# Reading a minibinder interface on a DUF2787 protein

Our target is a DUF2787 domain-containing protein from Enterobacterales. The site on it combines a helical stretch, running from Leu117 to Leu128, with a loop from Asn51 to His55 and a few neighboring strand and loop residues.

Here is the target sequence: MNIIRQEGLSMPVSQELINIILAELSKKPPVKPNIRAVTLLFKDINYSAENGGFHPVEIRLITRNDEWYFDYITDFKYMGADPELEKEIDISWSQRYVFLSYAGDLPPGEGRDIFALWQRNFVHYHFLNIYTLTVMWES

And here is our starting binder, 65 residues long: MTRGELLVLLFDYAQQNQLGVSEEEVEAYFDRVADEVDFDGAPEEFRRILASFKSSMLAAARARQ

Every structure and every verdict on binding here comes from prediction, with nothing measured.

The binder meets the site with its first and third helices. Helix 1 runs past the target's Asn121, His124 and Tyr125 and reaches the loop, while helix 3 touches Leu128, Phe54 and Asn51. A script picks the mutations, and we compare each candidate with the running best from which it is made.

## Candidate 1: L9S and F46W

We begin with L9S and F46W, and computed binding falls steeply. The binder's Leu9, in helix 1, normally rests against the target's Asn121, His124 and Tyr125, and its Phe46, in helix 3, lies on Leu128. With the mutations, the prediction cannot place the binder reliably. Serine may leave a hydrophobic gap, or tryptophan may be too bulky, but we cannot separate the two. The starting design remains the running best.

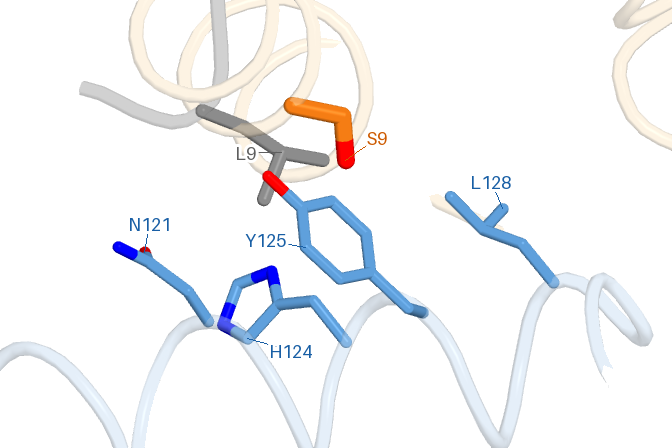
L9S near the target's Asn121, His124, Tyr125 and Leu128, with the old side chain in gray, the new one in orange and target residues in blue. The close-ups each come from a single predicted structure, whose polar contacts are dashed; the description keeps to bonds found in a majority of the models.

## Candidate 2: V8N

With V8N, in helix 1, computed binding goes up. The binder's Val8 only grazes the target's Leu117 and Asn121, whereas asparagine settles against Leu117. Meanwhile the binder's Asp12 loses its hydrogen bond to Asn121. A polar side chain may suit this edge of the interface, though the contacts give only a partial explanation. We carry V8N forward.

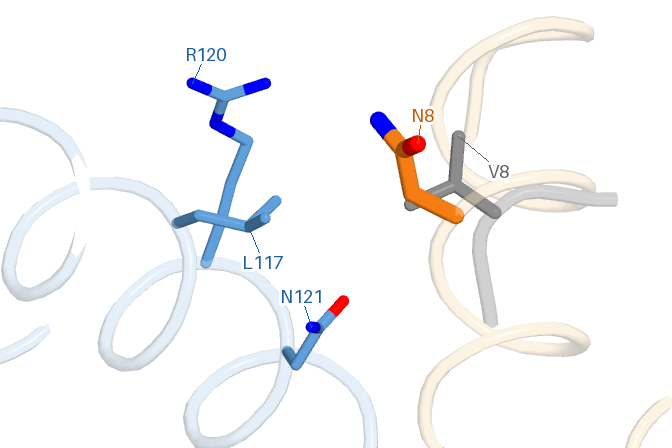
V8N beside the target's Leu117, Arg120 and Asn121.

## Candidate 3: E5Q

E5Q sends computed binding sharply down. Near the start of helix 1, the binder's Glu5 leans on the target's His124, and glutamine does the same. Elsewhere, the binder's Met1 leaves His124 and its Asn17 picks up the target's Gly52. Since glutamine keeps the shape of glutamate without its charge, we might infer that a negative charge helps near the target's Arg120. We keep Glu5.

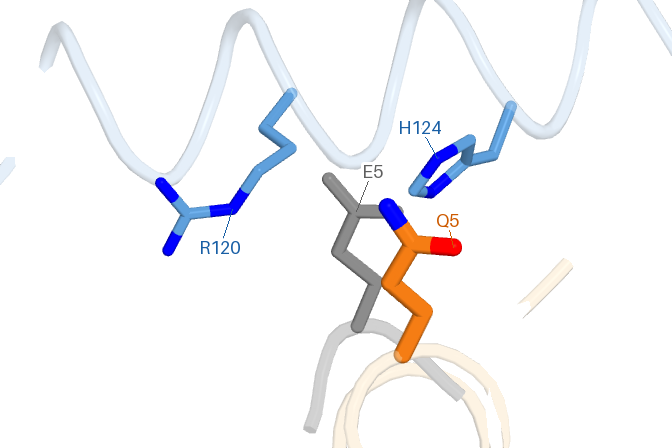
E5Q with the target's Arg120 and His124.

## Candidate 4: M1Q and Q16S

Take M1Q together with Q16S, and we see a large drop in computed binding. The binder's terminal Met1 had been touching the target's His124. Its Gln16, in helix 1, had been lying against His55, with hydrogen bonds involving the backbone of each partner. No dependable complex emerges for this candidate. Serine may be too short to replace glutamine, but the loss of methionine could matter too. Neither mutation stays.

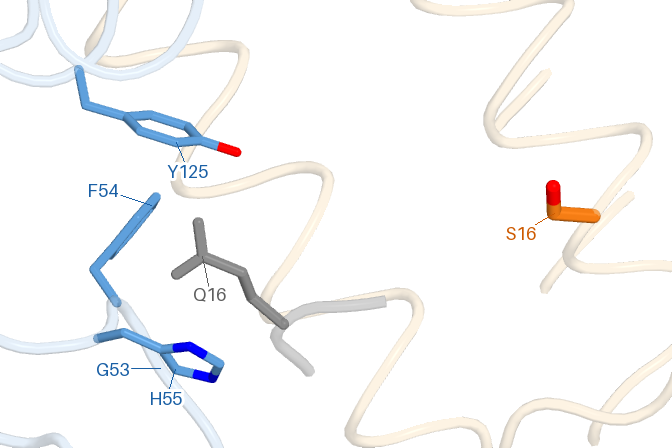
Q16S, laid onto the earlier design's pose, near the target's Gly53, Phe54, His55 and Tyr125.

## Candidate 5: N17Y

For N17Y, computed binding goes down a long way. The binder's Asn17, in helix 1, makes a hydrogen bond to the backbone of the target's Gly53, and with tyrosine there the binding pose becomes uncertain. Glycine leaves its backbone accessible to a small amide, and a large ring probably cannot make the same close approach. Asn17 remains.

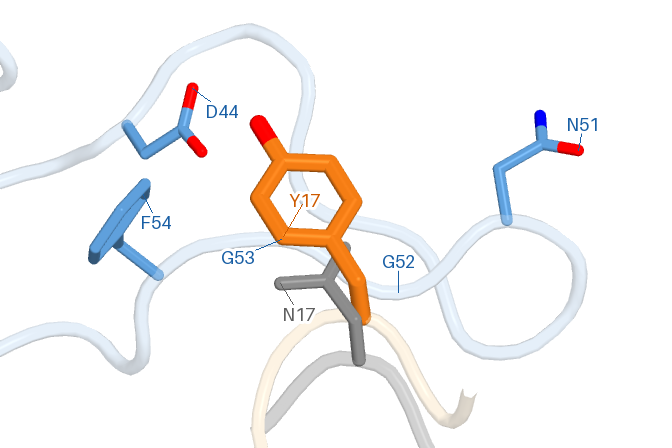
N17Y near the target's Asp44, Asn51, Gly52, Gly53 and Phe54.

## Candidate 6: E5A

E5A lowers computed binding. Alanine still touches the target's His124, as glutamate did, and the binder's Asn17 gains contact with Gly52. This is another neutral replacement that loses ground, which fits a role for the charge. The contacts do not tell us why alanine costs less than glutamine. The running best is unchanged.

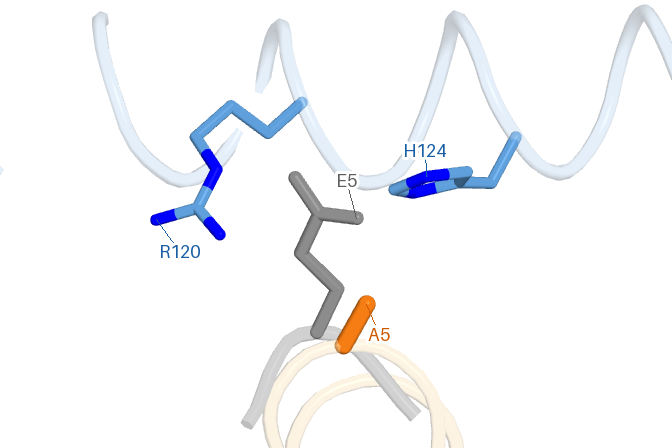
E5A with the target's Arg120 and His124.

## Candidate 7: E5D

When we make E5D, computed binding rises. Aspartate preserves the contact with the target's His124 and adds a salt bridge to Arg120, which glutamate did not form. In helix 3, the binder's Leu50 also comes to touch Leu128. Taken together, the variants at position 5 suggest that the site favors an acid, and that the shorter one places its charge better. E5D joins V8N in the running best.

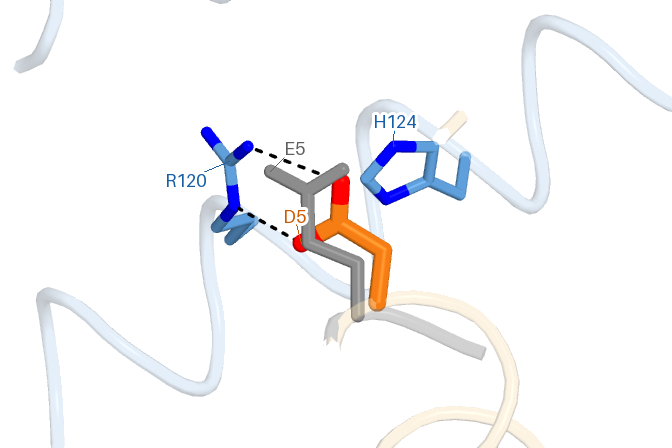
E5D with the target's Arg120 and His124.

## Candidate 8: N17F

Computed binding plunges with N17F. The binder's Asn17 sits against the target's Gly53 and hydrogen-bonds to its backbone, while the phenylalanine variant has no trustworthy pose. Phenylalanine has no side-chain group to make that bond, and tyrosine's hydroxyl was no substitute either, so both size and polar geometry probably matter. We stay with asparagine.

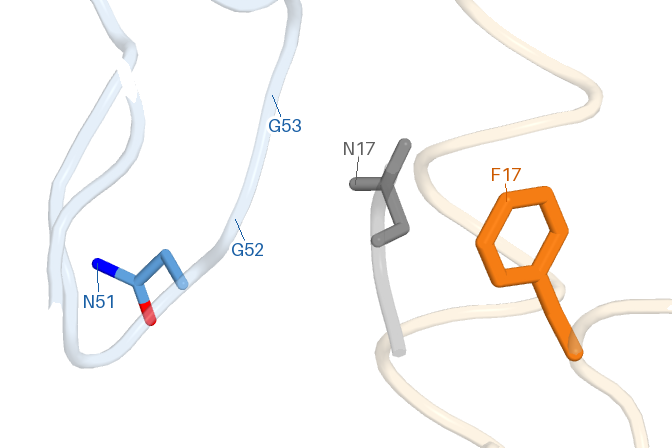
N17F, laid onto the earlier design's pose, beside the target's Asn51, Gly52 and Gly53.

## Candidate 9: L50F

L50F, in helix 3, takes computed binding far down. The binder's Leu50 contacts the target's Phe54 and Leu128. Phenylalanine keeps those and adds Tyr125, and the binder's Met1 now touches Leu128.

But look at what disappears. The binder's Asp5 loses its salt bridge to Arg120, its Tyr13 loses a backbone hydrogen bond to Tyr125, and its Pro43 leaves Phe127. The larger ring appears to shift the binder, buying local contact at the expense of interactions farther away. We keep Leu50.

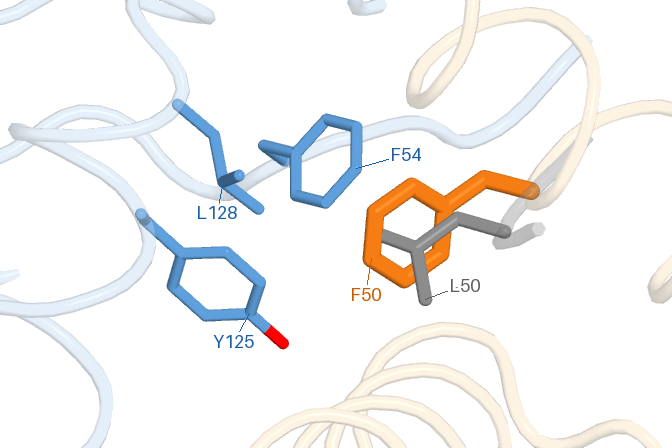
L50F among the target's Phe54, Tyr125 and Leu128.

## Candidate 10: Y13F and Q15R

Y13F and Q15R, both in helix 1, raise computed binding. The binder's Phe13 does what tyrosine did, lying against the target's Phe54 and hydrogen-bonding to Tyr125 through its own backbone, so the hydroxyl looks dispensable. Gln15 had no lasting contact, but Arg15 forms a salt bridge with the target's Glu88 and rests on Tyr102.

In helix 3, Pro43 and Phe46 lose touch with the target's Phe127, and Leo50's neighbor Leu128 is no longer in contact with it. Arginine's reach and charge offer a plausible reason for the gain, although neither mutation is tested alone. Both enter the running best.

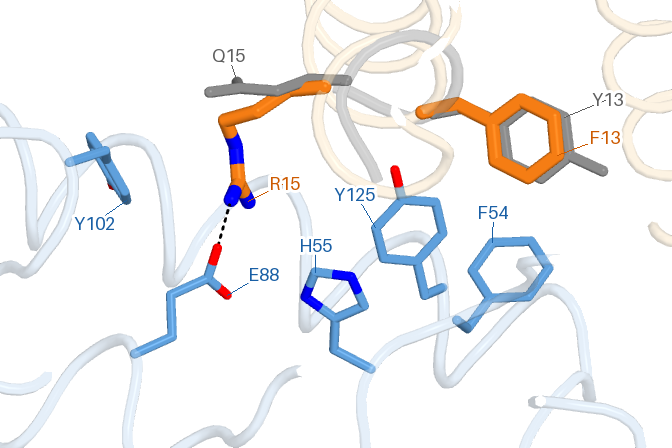
Y13F and Q15R with the target's Phe54, His55, Glu88, Tyr102 and Tyr125.

## Candidate 11: D12N

D12N brings a steep decline in computed binding. Midway along helix 1, the binder's Asp12 lies against the target's Asn121 and Tyr125 and hydrogen-bonds to the tyrosine. Asparagine preserves all of this, and the binder's Pro43 regains Phe127, so the contacts do not explain the loss. Perhaps the charged carboxylate makes a stronger hydrogen bond. Asp12 stays.

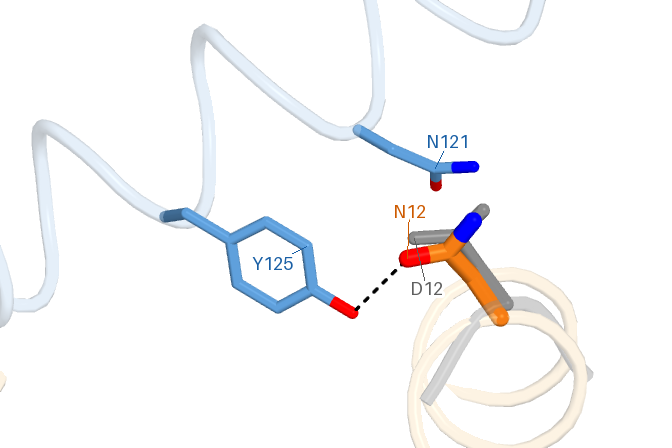
D12N against the target's Asn121 and Tyr125.

## Candidate 12: Q16R

Under Q16R, computed binding goes down. Arginine still contacts and hydrogen-bonds to the target's His55, but gives up glutamine's bond to that residue's backbone. It forms salt bridges with the target's Asp75 and Glu88, and the binder's Pro43 and Phe46 return to Phe127.

However, the binder's Arg15 loses its own bridge to Glu88. The adjacent arginines may be competing for the same acid, and the new bridges apparently do not repay what is lost. We retain Gln16.

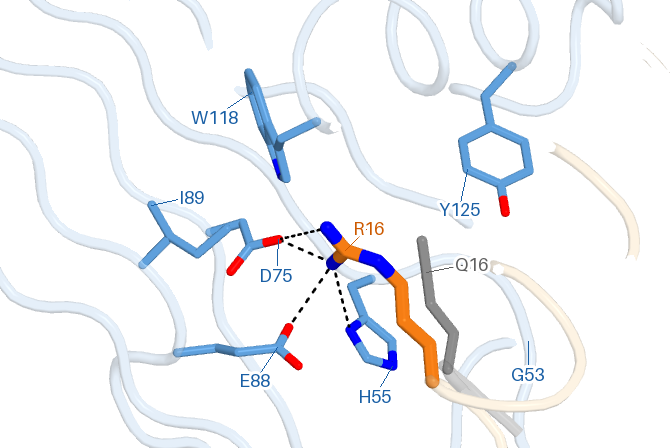
Q16R near the target's Gly53, His55, Asp75, Glu88 and Tyr125.

## Candidate 13: F46L

The mutation F46L reduces computed binding. The binder's Phe46 rests on the target's Leu128, and leucine touches both Leu128 and His124. One turn along helix 3, though, Leu50 loses contact with the target's Phe54. The ring may help hold this hydrophobic patch in shape in a way that leucine cannot. Phe46 is kept.

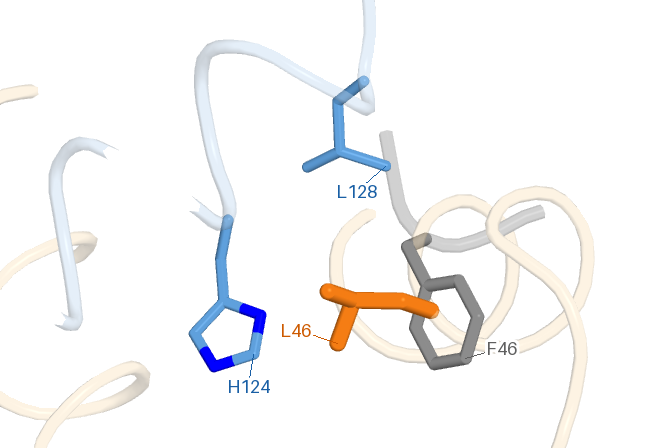
F46L beside the target's His124 and Leu128.

## Candidate 14: N8S and D12Y

Pairing N8S with D12Y drives computed binding down heavily. The binder's Ser8 gives up asparagine's contact with the target's Leu117 and only brushes Asn121. Tyr12 spreads across Leu117, Asn121 and Tyr125, but lacks aspartate's hydrogen bond to Tyr125.

The binder's Gln16 gains a hydrogen bond to Tyr125, while its Phe13 loses one, and Met1's contact and Asp5's hydrogen bond with His124 vanish. A bulky ring may be displacing helix 1, though serine could share the blame. We carry neither forward.

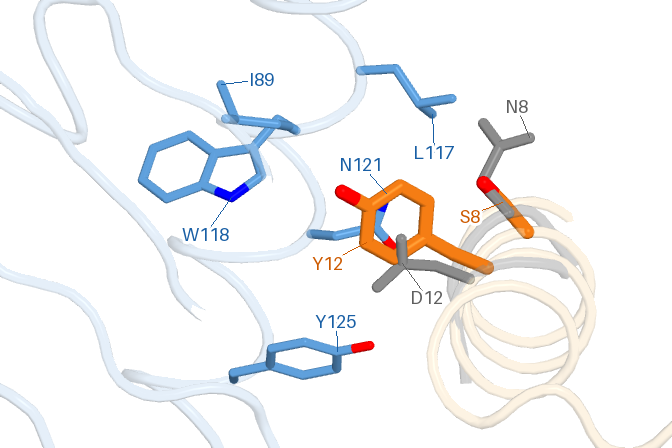
D12Y and N8S near the target's Ile89, Leu117, Trp118, Asn121 and Tyr125.

## Candidate 15: N8E and L50K

With N8E and L50K, computed binding is down by a wide margin. In the running best, the binder's Asn8 touches the target's Leu117 and its Leu50 touches Phe54. The candidate cannot be placed with confidence. Both mutations put a charge beside a hydrophobic partner, where shedding water would be costly, and either could be responsible. The running best stands.

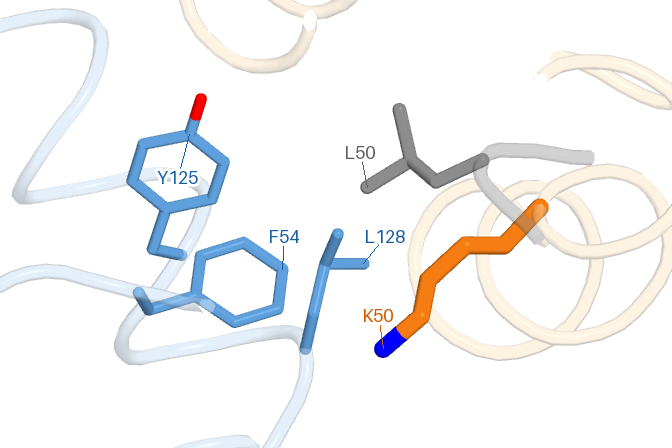
L50K, laid onto the earlier design's pose, near the target's Phe54, Tyr125 and Leu128.

## Candidate 16: K54N

K54N cuts computed binding severely. From helix 3, the binder's Lys54 hydrogen-bonds to the backbone of the target's Asn51. Asparagine makes no sustained contact, probably because it is too short. The binder's Pro43 and Phe46 pick up Phe127, but that does not compensate. Lys54 stays.

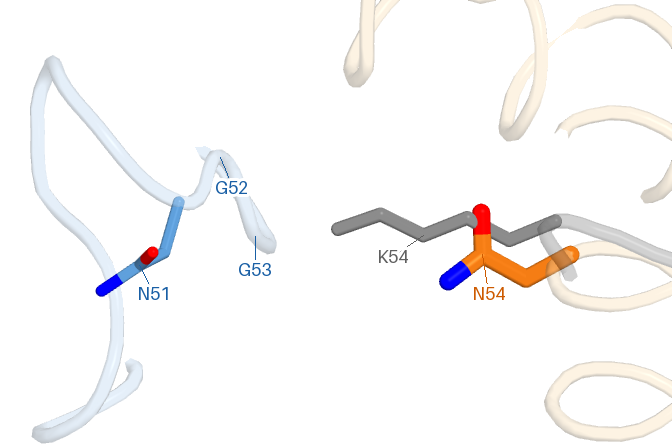
K54N beside the target's Asn51, Gly52 and Gly53.

## The overall best

The best design is candidate 10, carrying E5D, V8N, Y13F and Q15R. Its computed binding is far above that of the start, and its interface is predicted with confidence.

Here is its sequence: MTRGDLLNLLFDFARQNQLGVSEEEVEAYFDRVADEVDFDGAPEEFRRILASFKSSMLAAARARQ

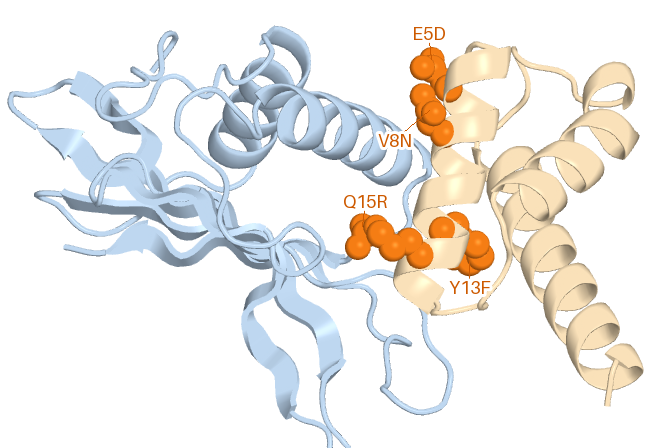
The whole final complex, with the target in pale blue, the binder in pale orange and the side chains that differ from the start as orange spheres.

## What this target wants from a binder

Along helix 1, the predictions favor a short acid at binder position 5, facing the target's Arg120 and His124, and aspartate at position 12, facing Tyr125. Asparagine is preferred to valine at position 8, beside Leu117. Arginine at 15 reaches Glu88 and Tyr102, though its benefit is seen only together with Y13F.

For the hydrophobic center, the favored design has Leu9 against the target's helix, Phe13 and Leu50 on its Phe54, and Phe46 on its Leu128. Along the target's loop, the predictions favor side chains that can hydrogen-bond to the backbone: the binder's Gln16 to His55, Asn17 to Gly53, and the long Lys54 to Asn51.

They argue against neutralizing positions 5 or 12, placing aromatic rings at 17 or 50, shortening 46 or 54, and adding a second arginine at 16. Extra contacts repeatedly accompany weaker predicted binding here, so judge each new contact by what it displaces.